Side-chain replacements in a minibinder for a 2'-5' RNA ligase family protein

The target is a 2'-5' RNA ligase family protein from Candidatus Lokiarchaeota archaeon.

Target sequence: MSKVYTSAVVIIPPKKIWNSIQEIRRKHDPQINRWMPHINLLYPFKSEDEFSALEARFREVCTTIQPFTIKLEEFWFFKHRYQTYTVWLKPEPKDKIVNFQKSLLPLVPNCNDVNSFKGGYIPHLSVGKFKGTYKIKRIINSLQKDWNEIEFLLDRIFFISREQNKSSSFTIKKEIMLKSG

Starting binder: LSEEEKEKLKDFVFDNWDLVAEYAQSVSSDDDDDSSSDSLSGFSSEQLQEILSIYREFKGEGIYNY

Predicted starting complex, target first:
């Protein structure tokens, strides 16, 4: 039961609020053509040929979970080697997203790579990559100055996948609703 | 590889983490398949070894860039 980097389980903001996110990503995110705006829950994930069986199991868990509003207000960053930085919008409330992600792990216990980071699972919506400077706080302040908070209801999650070639983009393969009403 | 070439490969790994992770997985599985050749085509064997070395350094820090 191997996992693949061509599949993921993600939260996707509704398309009606993509414009401000995509404006930043067009300038700063080299992965914009491969990934839609997303928050990873599980990545890497299972091969697409397992999606139908996994969808049923994910629905059993997800239909017990009350939808909640996610707010995207603050820009944060990860610092990496070689003076490189990933800039991301911090989804709030973080604890509800973390608890939700934790409830999915028993369904695919080997797909826990995002939980193995130092500090554990940190939900984030990546908007750009920056290189070669310690001016990251100025970059964050500039982005923050022009940002108007956006929000959306987390009421569903998605299985996404792509082909293995470098020109392929992730596309939605399954849509799994949280508790209705 | 020159320092300039190594810097370009660092940029490539950082910008294309998902493709490089996919390649690294295919290499570690001991299968003879060139499944990563589309994602990393155009690199010499020396460049691919450097890419893997850079990837492992980033991964050792717990990269959150996807």
């Amino acid at each position: 039961m191997s996992k693949v980097y061509t599949s993921a389980v993600v939260i996707i903001p509704p398309k009606k609020i993509w414009n401000s996110i995509q404006e930043i990503r067009r300038k700063h995110d080299p992965q914009i053509n491969r990934w839609m705006p997303h928050i990873n829950l599980l990545y890497p994930f299972k091969s697409e040929d397992e999606f139908s069986a996994l969808e049923a199991r994910f629905r059993e868990v997800c239909t017990t979970i009350q939808p909640f509003t996610i707010k995207l207000e603050e820009f944060w960053f990860f610092k990496h080697r070689y003076q490189t930085y990933t800039v991301w919008l911090k989804p709030e409330p973080k604890d509800k997203i973390v608890n939700f992600q934790k409830s999915l792990l028993p369904l695919v216990p080997n797909c826990n790579d995002v939980n193995s980071f130092k500090g554990g699972y940190i939900p984030h919506l990546s908007v750009g990559k920056f290189k070669g400077t310690y001016k990251i706080k100025r970059i964050i302040n500039s982005l923050q100055k022009d940002w108007n908070e956006i929000e959306f209801l987390l009421d569903r999650i998605f299985f996404i996948s792509r082909e293995q070639n470098k020109s392929s983009s992730f596309t939605i393969k399954k849509e799994i609703m949280l508790k209705s009403g | 590889l020159s320092e300039e070439e190594k810097e370009k490969l660092k940029d490539f790994v950082f910008d294309n983490w998902d493709l490089v992770a996919e390649y690294a997985q295919s290499v570690s599985s001991d299968d003879d398949d060139d499944s990563s050749s589309d994602s990393l085509s155009g690199f010499s064997s020396e460049q691919l070894q450097e890419i893997l070395s850079i990837y492992r350094e980033f991964k050792g820090e717990g990269i959150y860039n996807y």

All structures here are computer models, and the effects on binding are predicted from them, not measured.

The first variant changes the binder's Y to I at position 66, and the predicted verdict is an improved binder. The terminal tyrosine offers only a backbone hydrogen bond to target N40. Isoleucine rests against target W35 and Y43, and its backbone bonds to H38 and S126. The smaller, branched side chain probably fits those aromatic rings better. This becomes the working design.

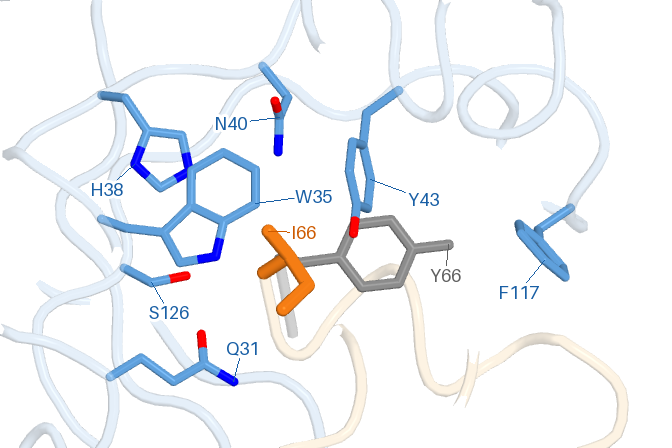
Y (gray) to I (orange) at position 66, with target W35, H38, N40, Y43 and S126 in blue. These views use one predicted model apiece and draw its polar contacts as dashes; the description keeps to bonds found in a majority of the models.

With A to Q at position 21, the binder is predicted to roughly match the working design. Both side chains meet target Y5 from helix 2, and contacts gained elsewhere may offset others lost. Alanine stays.

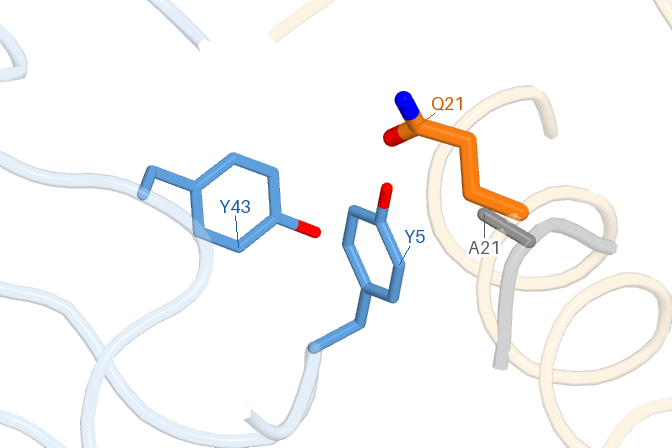
A to Q at position 21, with target Y5 and Y43.

In the variant with S to I at position 36, the binder's modelled hold is weaker. Neither loop residue touches the target consistently, so local contacts do not explain the result, although binder E57 loses a salt bridge to target R81. Serine stays.

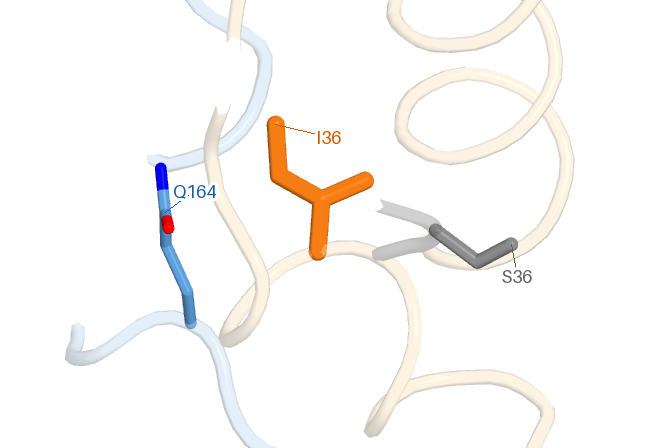
S to I at position 36, with target Q164 and the old binder overlaid on the new pose.

For I to K at position 54, the predicted verdict is a severely impaired binder. Isoleucine in helix 3 lies against target Y82, whereas the lysine variant cannot be placed reliably and is dropped. A charge probably suits this hydrophobic contact poorly.

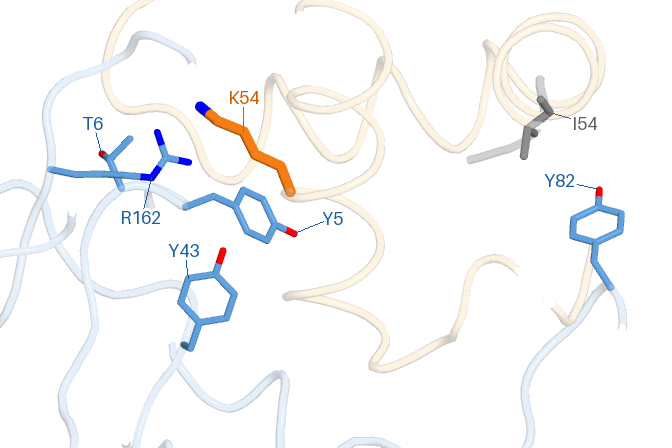
I to K at position 54, overlaid on the earlier pose, with target Y82.

With A to W at position 21, E to Q at 22, G to S at 60 and I to L at 66, the binder is predicted to fall far behind the working design. It has no dependable pose to inspect. Neutralizing binder E22 removes the charge that pairs with target R162, but any of the replacements could be responsible.

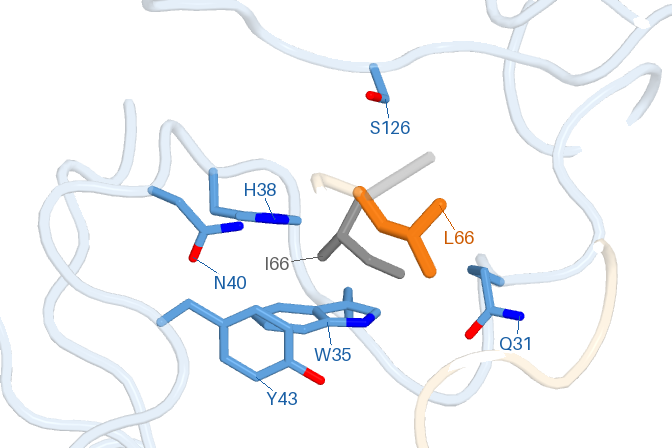
I to L at position 66, with target W35 and Y43.

In the variant with D to S at position 18, Q to N at 25, F to W at 58 and E to K at 61, the computed hold is far weaker, and the pose is uncertain. In the working design, D18 forms a salt bridge with target R34 and a hydrogen bond with W35, while Q25 reaches the backbone of target K3. Losing that charge and reach on helix 2 may contribute.

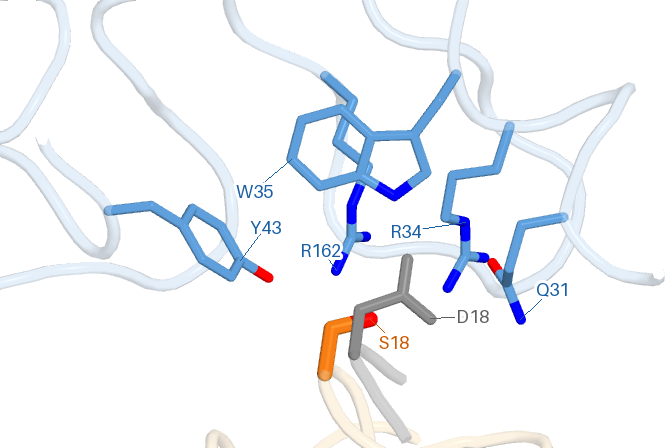
D to S at position 18, with target R34 and W35.

For I to V at position 66, the prediction is a roughly equivalent binder. Valine still sits against target W35 and Y43, suggesting that either branched side chain suffices. The working design keeps isoleucine.

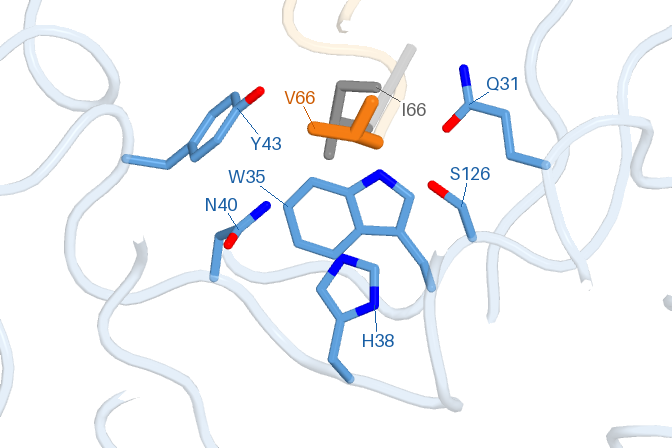
I to V at position 66, with target W35, H38, N40 and Y43.

With D to Q at position 11, L to D at 19, I to W at 63 and Y to W at 64, the binder is expected to do much worse than the working design. No convincing pose emerges. Tryptophans might crowd the loop that meets target F117, and aspartate cannot supply leucine's nonpolar surface against target R34 and K166. None is kept.

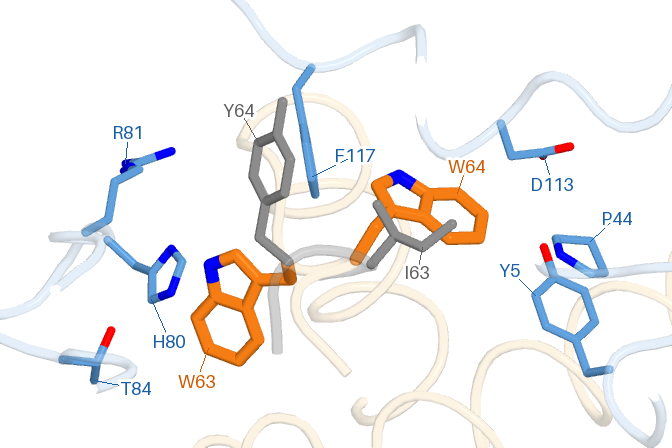
I to W at position 63 and Y to W at 64, with target H80 and F117.

In the variant with Y to P at position 64, the predicted hold is stronger. Proline preserves tyrosine's contacts with target F78 and F117 and adds H124, while binder F58 and E61 settle against target H80. Its compact ring may fit this aromatic patch while restraining the loop. Proline joins I66 in the working design.

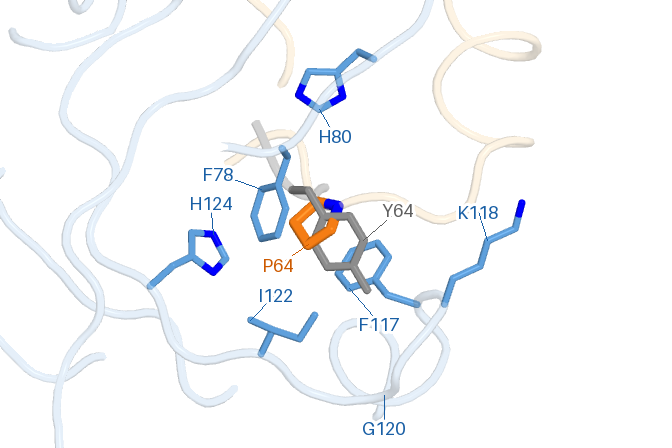
Y to P at position 64, with target F78, F117 and H124.

For N to D at position 16, Q to F at 25, S to T at 39 and I to M at 66, the computed verdict is a much poorer binder. Its placement is unresolved. Phenylalanine cannot make glutamine's hydrogen bond to the backbone of target K3, and methionine may fit target W35 and Y43 less well, but these effects cannot be separated.

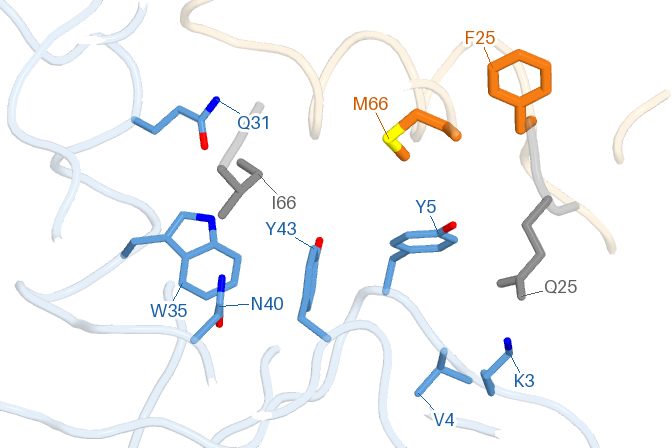
Q to F at position 25 and I to M at 66, overlaid on the earlier pose, with target K3, Y5, W35 and Y43.

With W to F at position 17, A to Q at 21, D to S at 34 and N to V at 65, the binder is predicted to outperform the working design. Binder Q21 now hydrogen-bonds to target Y43. Valine adds contact with target H80 and retains the loop's backbone bond to K129. Before and after, binder position 17 only grazes target Q31, and position 34 has no lasting partner. The new contacts may explain the gain, though Q21 alone made little difference earlier. All four are carried forward.

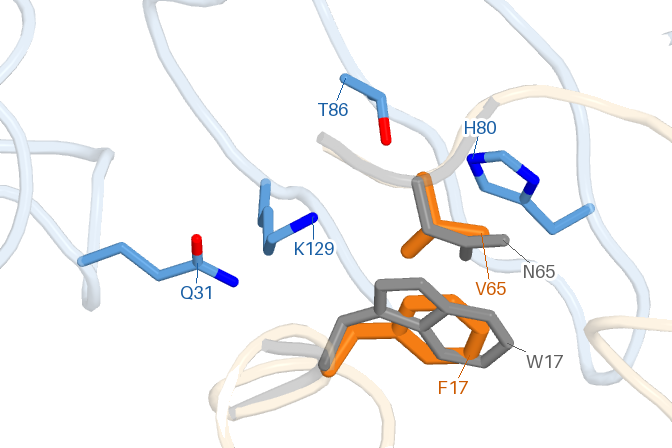
N to V at position 65 and W to F at 17, with target Q31, H80 and K129.

In the variant with G to K at position 62, the modelled hold is essentially unchanged. Lysine adds contact with target F117, but both loop residues bond backbone to backbone with target K118, which needs no side chain. Glycine stays.

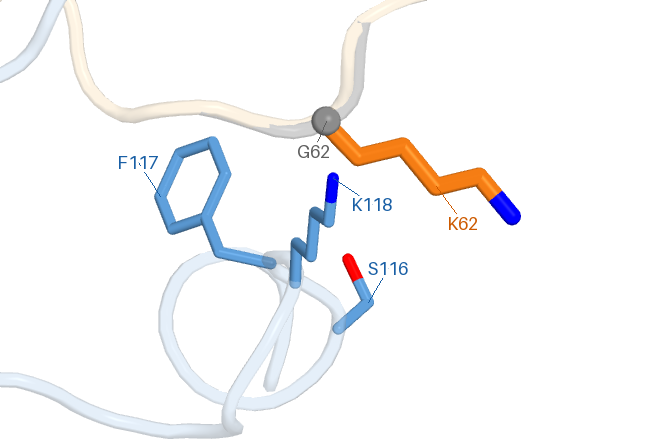
G to K at position 62, with target F117 and K118.

For L to I at position 19, D to E at 38, I to L at 63 and P to E at 64, the prediction is a greatly impaired binder, without a trustworthy pose. The last replacement is the least conservative, putting a charge where proline meets target F78, F117 and H124. It is a plausible cause, though untested alone.

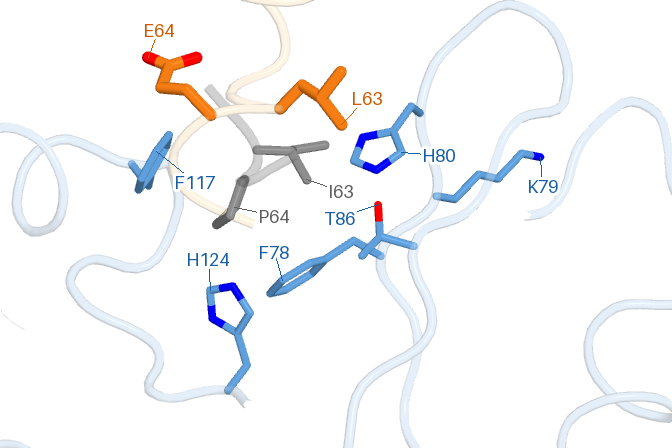
P to E at position 64 and I to L at 63, overlaid on the earlier pose, with target F78, H80, F117 and H124.

With S to L at position 39, E to D at 57, I to T at 63 and V to P at 65, the binder is predicted to be about level with the working design. Threonine trades packing against target F78 and H80 for hydrogen bonds to H80 and the K79 backbone. Leucine gains target N165, while aspartate loses target R81 and proline loses target H80. These exchanges may cancel, and none is adopted.

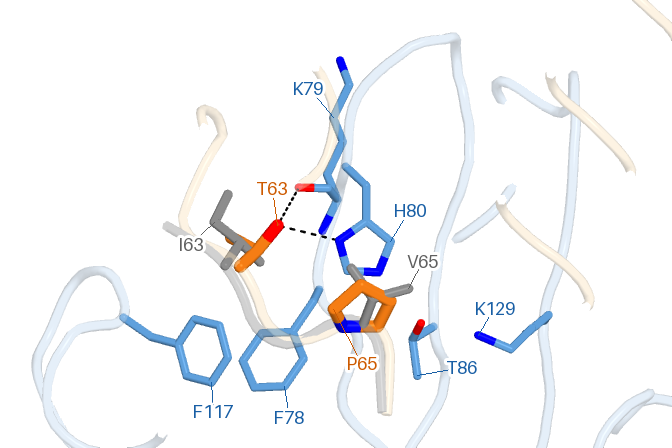
I to T at position 63 and V to P at 65, with target K79, H80 and K129.

In the variant with F to Q at position 14, D to Y at 38, E to Y at 61 and P to D at 64, the expected hold is far weaker, with no clear pose. Possible causes include removing the helix 1 ring that lies among target H80, T84, Y85, K129 and K131, losing binder E61's salt bridge to target R81, and again placing an acid at position 64.

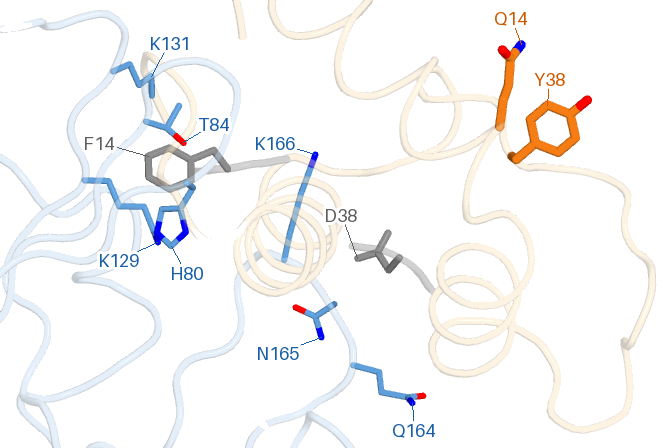
F to Q at position 14 and D to Y at 38, overlaid on the earlier pose, with target H80, K129, K131 and N165.

The best design overall carries F17, Q21, S34, P64, V65 and I66, and is predicted to bind far better than the start.

Final binder: LSEEEKEKLKDFVFDNFDLVQEYAQSVSSDDDDSSSSDSLSGFSSEQLQEILSIYREFKGEGIPVI

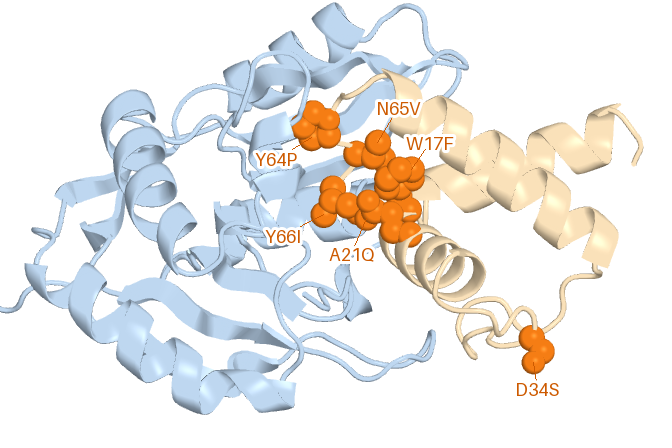
The final complex, with the target pale blue, the binder pale orange and side chains that differ from the start as orange spheres.

The predictions favor compact, nonpolar side chains at the binder's C-terminal end. The clearest cases are isoleucine or valine at 66, against target W35 and Y43, and proline at 64, against target F78, F117 and H124. They also favor isoleucine over lysine at 54, beside target Y82, and serine over isoleucine at loop position 36. Binder Q21 and V65 are supported only as part of a group.

The rest of the modelled interface relies on an aromatic ring at binder position 14, leucine at 19, a hydrogen-bonding glutamine at 25, and acids at 15, 18 and 22 facing target K131, R34 and R162, with binder E57 and E61 at target R81. Their individual importance is inferred from contacts. The predictions discourage acids at 64, tryptophans at 63 and 64, and removing several established contacts at once, although that evidence comes entirely from combined replacements.